An arginine in a loop, flanked by polar residues, marked the binding site on the iron-sulfur cluster assembly protein CyaY from Gammaproteobacteria. The binder was an antibody Fv, numbered sequentially along VH and VL. All structures were computed, and the changes in binding described here are predictions rather than measurements.

Target sequence: MTDSEFHQQVDELLISFEEIIDNSDVELDYENSNSILTLYCRDGSQIIMNKQAPLHQLWVATKANGHHFAFINDAWIDNRTQQELSQVLTEAVKNQGGENVSF

Starting design: VH: QVQLVQSGAEVKETGESLNISCKVSGNGFTNYIHSWVRQMPGNGLEWMGRIIPSNSATNYRPSFQGHVTISADKSTSTAYLQWRSLKASDTAMYYCARFEVDYDEETGTTIIKSIWGQGTMVTVSS VL: EIVMTQSPLTLPVTPGAPASISCRSSQSLEDSDGESILDWYLQKPGQSPQLLIYLASNRASGVPDRFSGSGSGTDFTLKISRVEAEDVGVYYCMQKYNLMDFGQGTRLEIK

Here is the predicted structure of the unmutated complex.
């Protein structure tokens, strides 16, 4: 993966998450500033997603944990825990605010 | 408390089809990646492939690509390993496996567990 | 695919003696945070594999402290400080840095 491919994929991914939230009935505010996407959960906590461009990783901080996702074999995977990004986000939003949204 | 329960032993002939299953008891089927592992008689463990149940995405070891199909049914919390046409070299023990992650909020530590099914013995005669 | 090479392949040990198993990977298993994405498993006779060590050096739940893992990058070691009869079985290293690959296994035997 080139640096350009990394930035394009993550930018498109973050936009897709915003679109999923916008098209849902859930109460989940978000802000994207300088390629940092912050979700404001109903329990007052945040989920923060930012690029780590030198590593070609998307870092995701939830209330429970910090995750380091890399694009491996057509999926964003935290290889330490063997968890997939969409599932981590879906679980985190549910746990931090009781909202059911499938990313 | 999470268990991976596999279907029973199979005795088949070359050229027959086969579908073996791995049912997850408990919560969280869609939260984890599931793998299949082969162990030929008298040999070591060999990773075959995996599935991400949320979107059905799969990856295979190249030697198994096109020979087996890995799938999942979210409604029954079950992963499958399928052959369209068995070979004698498919005689082996087959395991399903996944990881489980636990977080101790008081200590801030991540605990990783590995959960394995009991195995399904497949015997293929020519 | 990442080639995982274990040494020795057979390890006869006198009860109470230490044991050491080497595992080498064909490429670095170190992630960006400096963690090595390498696990160790034990398969006792007639049983499914069980996790002993995750992320090179962390003991899994219920694993006795006589088991320890070390190493980083491409070179890893599993040590048993004092072998007991219940430790008989086949030990595997496994990388999960990119998909998964097992080593060939090391059969630990009591002599």
């Amino acid at each position: 993966m080139t640096d350009s491919e990394f930035h394009q994929q993550v930018d498109e991914l973050l936009i897709s998450f915003e679109e999923i939230i916008d098209n849902s009935d859930v109460e989940l505010d978000y802000e994207n500033s300088n390629s940092i996407l912050t979700l404001y959960c109903r329990d007052g906590s945040q989920i923060i997603m930012n690029k780590q461009a030198p590593l070609h990783q998307l870092w995701v901080a939830t209330k429970a944990n910090g995750h380091h996702f890399a694009f491996i074999n057509d999926a964003w995977i935290d290889n330490r825990t063997q968890q997939e990004l969409s599932q981590v986000l879906t679980e985190a939003v549910k746990n931090q605010g009781g909202e059911n949204v499938s990313f | 408390q999470v268990q991976l329960v596999q279907s029973g032993a199979e005795v088949k002939e070359t050229g027959e089809s086969l579908n073996i299953s791995c049912k997850v008891s408990g919560n969280g089927f869609t939260n984890y990646i599931h793998s299949w592992v082969r162990q030929m008689p008298g040999n070591g463990l060999e990773w075959m492939g995996r599935i991400i149940p949320s979107n059905s995405a799969t990856n295979y070891r190249p030697s198994f690509q096109g020979h087996v199909t890995i799938s999942a049914d979210k409604s029954t919390s079950t992963a499958y390993l399928q052959w369209r046409s068995l070979k004698a070299s498919d005689t082996a023990m087959y395991y399903c496996a996944r990881f489980e992650v636990d977080y101790d909020e008081e200590t801030g530590t991540t605990i990783i567990k590995s959960i394995w099914g009991q195995g399904t013995m497949v015997t293929v005669s020519s | 695919e990442i080639v995982m090479t274990q040494s020795p392949l057979t390890l006869p040990v006198t009860p109470g003696a230490p044991a050491s198993i080497s595992c080498r990977s064909s490429q670095s298993l170190e992630d960006s945070d400096g963690e090595s994405i390498l696990d160790w498993y034990l398969q006792k006779p007639g049983q499914s594999p069980q996790l002993l060590i995750y992320l090179a050096s962390n003991r899994a739940s219920g694993v006795p402290d006589r088991f320890s893992g070390s190493g980083s990058g491409t070179d890893f070691t599993l040590k048993i400080s004092r072998v007991e009869a219940e430790d008989v079985g086949v030990y595997y290293c496994m990388q999960k840095y990119n998909l998964m690959d097992f080593g060939q296994g090391t059969r630990l035997e009591i002599k």

Initially, VL met target N79 and R80 and the nearby Q57, H68 and N73. VH reached target N65, T81, E84, Q87 and E91, and both chains contacted target Q82.

## Round 1

Together, VH N31D, VH Y103M and VL D33E were predicted to be very harmful. VH N31 had hydrogen-bonded to target E91, VH Y103 had rested against target N65, and VL D33 had hydrogen-bonded to target H68. The variant could not be placed reliably. An aspartate beside E91 may have been repelled, but no substitution was tested alone.

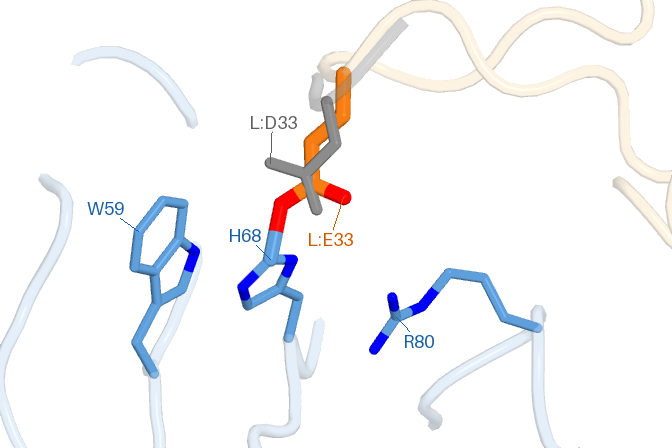
VL D33E near target W59, H68 and R80, with the old side chain gray, the new one orange and target residues blue. Throughout, dashed lines are the polar contacts of just the one model drawn; a bond that most other predictions lack is treated as absent in the text.

## Round 2

VL K96I lowered predicted affinity. The lysine had hydrogen-bonded to the backbone of target R80 and lain against target Q82, to which its own backbone also bonded. The variant's position was uncertain, perhaps because isoleucine lacks lysine's reach and terminal amine.

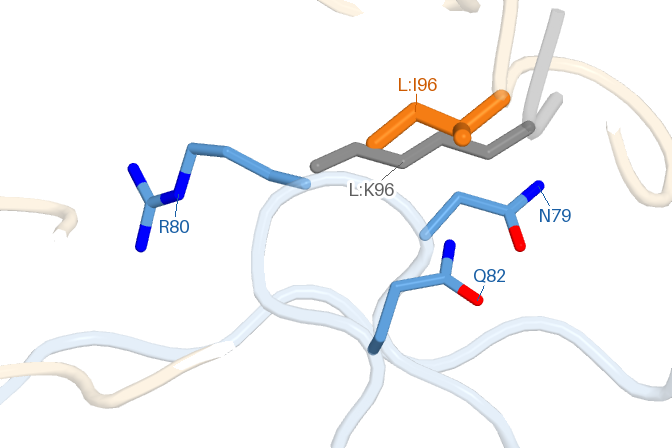
VL K96I beside target N79, R80 and Q82.

## Round 3

The combination of VH T30I, VH F99D and VL K96S was predicted to diminish binding sharply. VH T30 had only grazed target Q87, whereas VH F99 and VL K96 had both pressed against target Q82. No dependable complex emerged. Shortening both side chains may have left Q82 unsupported, although the individual effects were not separated.

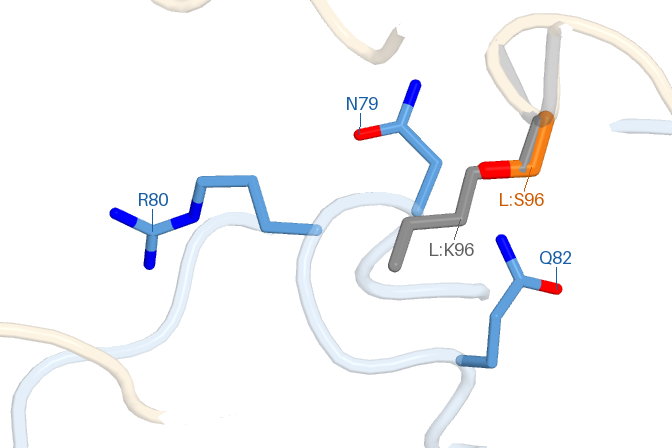
VL K96S, laid onto the earlier design's pose, with target N79, R80 and Q82.

## Round 4

VL I37P was predicted to be deleterious. The isoleucine had nestled against target N79 and R80, and the variant had no clear binding mode. Proline offers less reach and constrains the backbone, either of which could have disturbed CDR-L1.

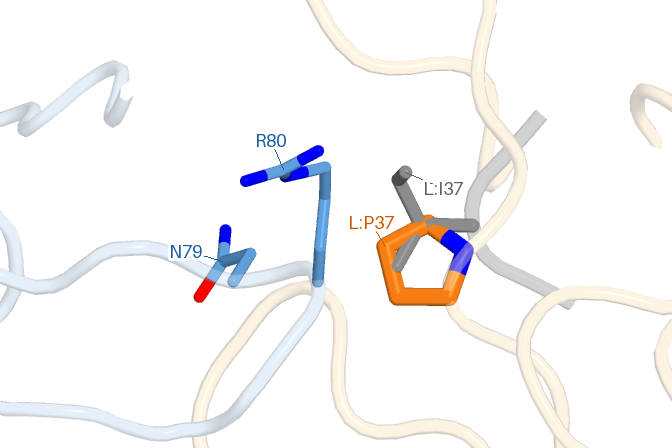
VL I37P next to target N79 and R80.

## Round 5

Predicted affinity was much lower with VL L55Y. The leucine had lain against target R80, but the tyrosine variant could not be positioned with confidence. Aromatic rings often stack well on arginine, so the result suggested too little room for one here.

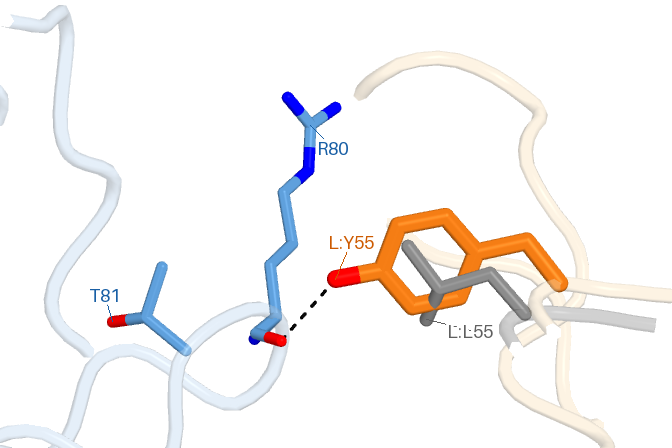
VL L55Y near target R80 and T81.

## Round 6

VH R50I was predicted to be strongly deleterious. The arginine had made only glancing contact with target I72, N73 and I77, yet its replacement left the complex poorly defined. Those contacts did not explain so large an effect.

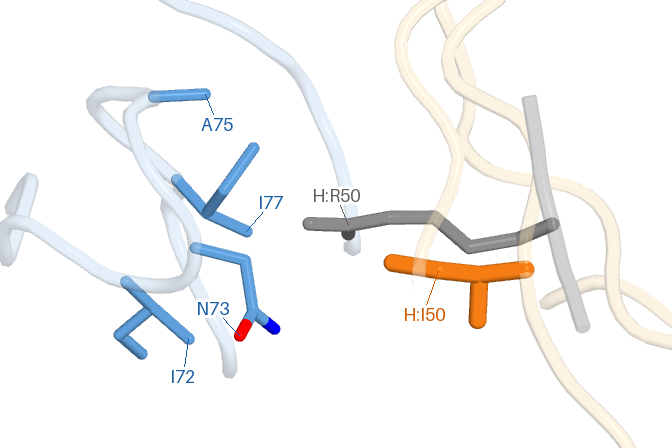
VH R50I with target I72, N73, A75 and I77.

## Round 7

VH N59F was predicted to boost binding. Where asparagine had just brushed target N73, phenylalanine settled against it, and VH R50 gained a hydrogen bond to the N73 backbone. A nonpolar side chain may have covered this loop better and steadied it near the arginine. The variant became the best design so far.

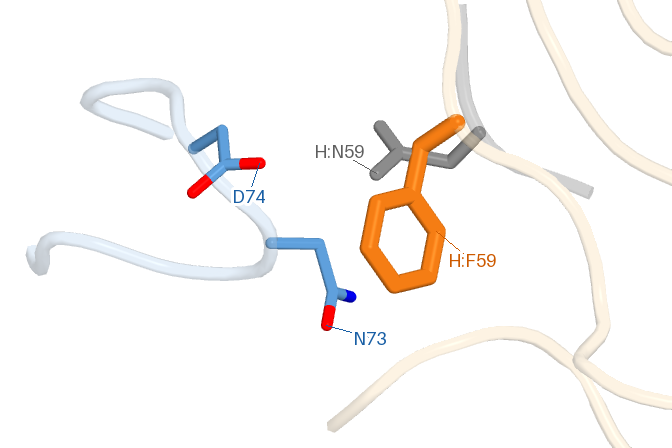
VH N59F beside target N73 and D74.

## Round 8

With VH I33V, predicted affinity fell steeply. The isoleucine had leaned on target E84, and the valine variant found no convincing placement. Valine is just one carbon smaller, which suggested a closely fitted position.

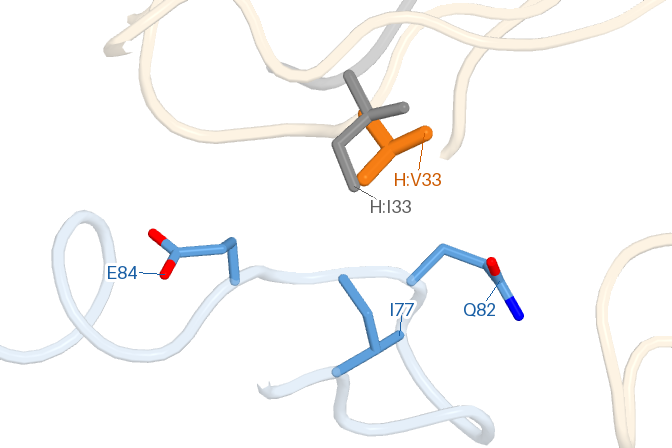
VH I33V among target I77, Q82 and E84.

## Round 9

VH F59V was predicted to be beneficial and was carried forward. Valine kept the contact with target N73, so a ring appeared unnecessary there. Elsewhere, VH N31 and Y32 came to rest against target Q87, and VH Y32 hydrogen-bonded to target E91. The smaller side chain may have let the Fv shift toward that helix.

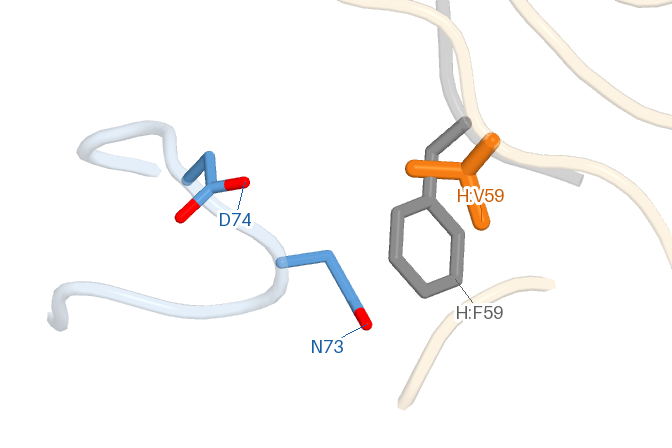
VH F59V near target N73 and D74.

## Round 10

VH Y32L was predicted to be very harmful. Leucine preserved the contact with target Q87 but lost the tyrosine's hydrogen bond to target E91. Nonpolar bulk alone seemed insufficient, though the roles of the ring and hydroxyl were not distinguished.

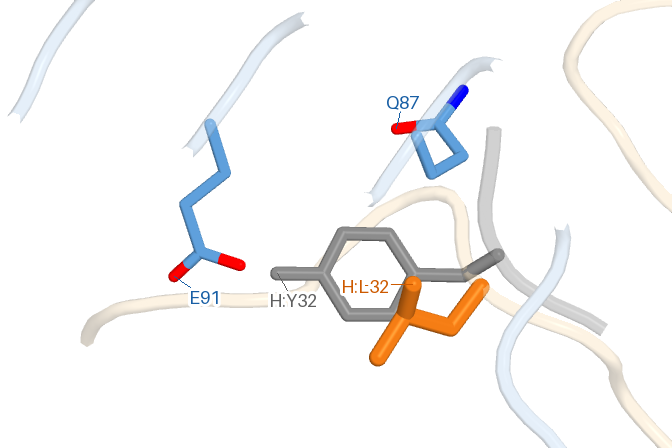
VH Y32L facing target Q87 and E91.

## Round 11

VH I33V, now in the design carrying VH V59, again gave much lower predicted affinity. Here the isoleucine had sat against target I77, and valine once more left the binding mode unresolved. Isoleucine's extra carbon appeared to matter with either neighbor.

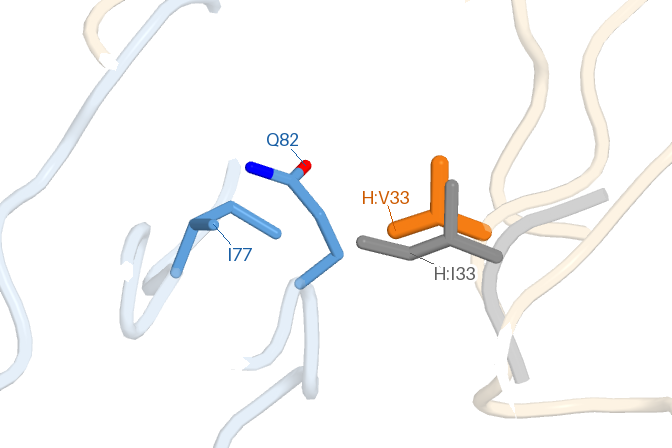
VH I33V with target I77 and Q82.

## Round 12

Combining VH V59N, F99Y and E105D was predicted to diminish binding. The asparagine only skimmed target N73, the tyrosine kept phenylalanine's contact with target Q82, and neither acid at VH 105 engaged the target steadily. VL K96 gained contact with target R80, but the VH N31 and Y32 contacts from round 9 disappeared. Reverting VH 59 was a plausible but unisolated cause.

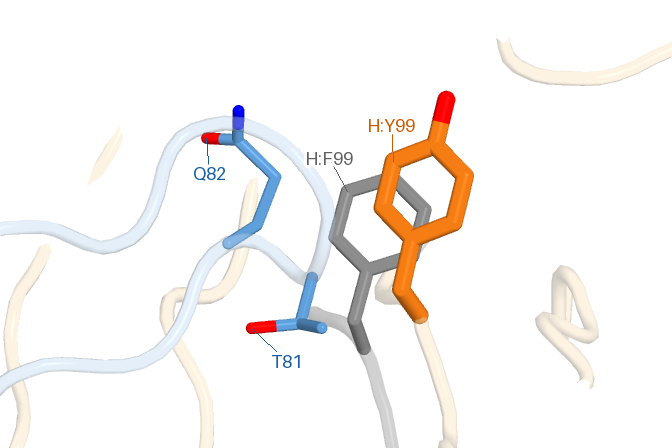
VH F99Y beside target T81 and Q82.

## Round 13

VH T110I, VL K96Y and VL N98Y were jointly predicted to be highly deleterious. The original side chains had hydrogen-bonded to target N65, the R80 backbone and N73, respectively. The variant lacked a trustworthy placement. Lost polar contacts or crowding by the tyrosines could have been responsible.

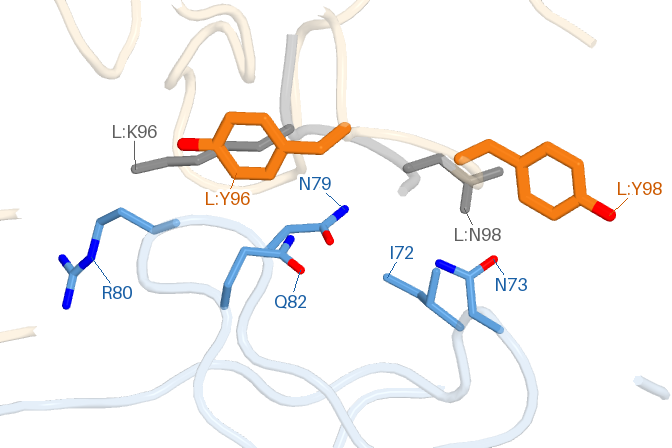
VL K96Y and N98Y with target I72, N73, N79, R80 and Q82.

## Round 14

VL Y97F was predicted to be neutral, and the best design so far kept its tyrosine. Both residues hydrogen-bonded to target N79 through their backbone, which probably made the hydroxyl dispensable.

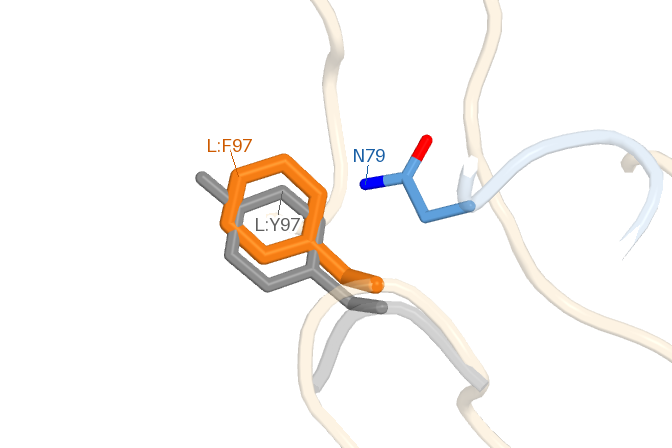
VL Y97F next to target N79.

## Round 15

A large drop in predicted affinity followed VH R50K. The arginine had hydrogen-bonded to the backbone of target N73, and the lysine variant could not be oriented reliably. Taken with round 6, this implied that positive charge was not enough and that arginine's length or flat guanidinium group mattered.

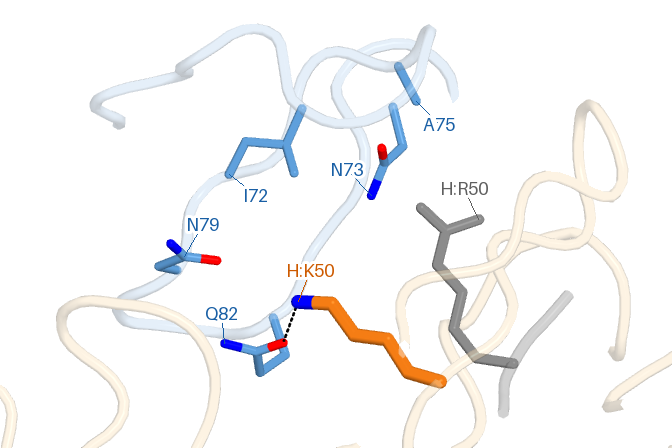
VH R50K among target I72, N73, A75, N79 and Q82.

## Round 16

Together, VH A57S, VH V59F and VL M100Q were predicted to be helpful, and all were kept. VH S57 lightly touched target D74 and VL Q100 lightly touched target Q82, where the preceding residues had no steady contact. VH F59, like valine, lay against target N73.

The backbones of VH T30 and Y32 gained hydrogen bonds to target Q87, and VH I33 again met target E84, while the contacts gained in round 9 were lost. No single substitution could be credited. Since valine had earlier outperformed phenylalanine, the preference at VH 59 may depend on its surroundings.

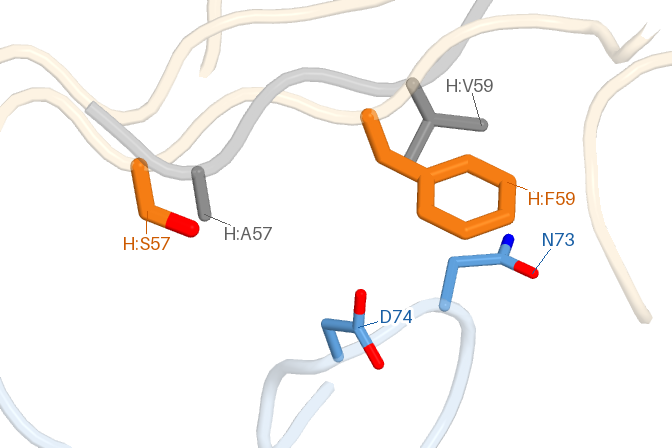
VH V59F and A57S near target N73 and D74.

## The final design

The round 16 variant was the best overall, with a confidently modelled interface and much higher predicted affinity than the start. Its net substitutions were VH A57S, VH N59F and VL M100Q.

Final sequence: VH: QVQLVQSGAEVKETGESLNISCKVSGNGFTNYIHSWVRQMPGNGLEWMGRIIPSNSSTFYRPSFQGHVTISADKSTSTAYLQWRSLKASDTAMYYCARFEVDYDEETGTTIIKSIWGQGTMVTVSS VL: EIVMTQSPLTLPVTPGAPASISCRSSQSLEDSDGESILDWYLQKPGQSPQLLIYLASNRASGVPDRFSGSGSGTDFTLKISRVEAEDVGVYYCMQKYNLQDFGQGTRLEIK

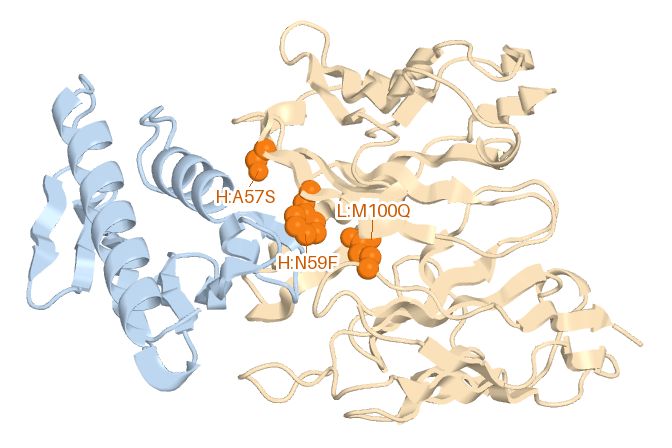
The whole final complex, with the target pale blue, the binder pale orange and side chains that differ from the start as orange spheres.

## What the target wants

Around target N79 to Q82, the predictions favored aliphatic side chains at VL I37 and L55 and a long lysine at VL 96. An aromatic residue at VH 99 was retained against target Q82, and VL 97 accepted tyrosine or phenylalanine. At target N73, they favored arginine at VH 50 and phenylalanine or valine over asparagine at VH 59. Toward target E84, Q87 and E91, they favored VH I33 and Y32.

Polar side chains at VH N31, VH T110, VL D33 and VL N98 supplied further hydrogen bonds, and VH Y103 rested on target N65, but these were changed only in combinations.

The predictions argued against shortening VH I33, replacing VH R50 even with lysine, and introducing leucine at VH 32, proline at VL 37, tyrosine at VL 55 or isoleucine at VL 96. Predicted gains came from changing lightly engaged positions while preserving the established core.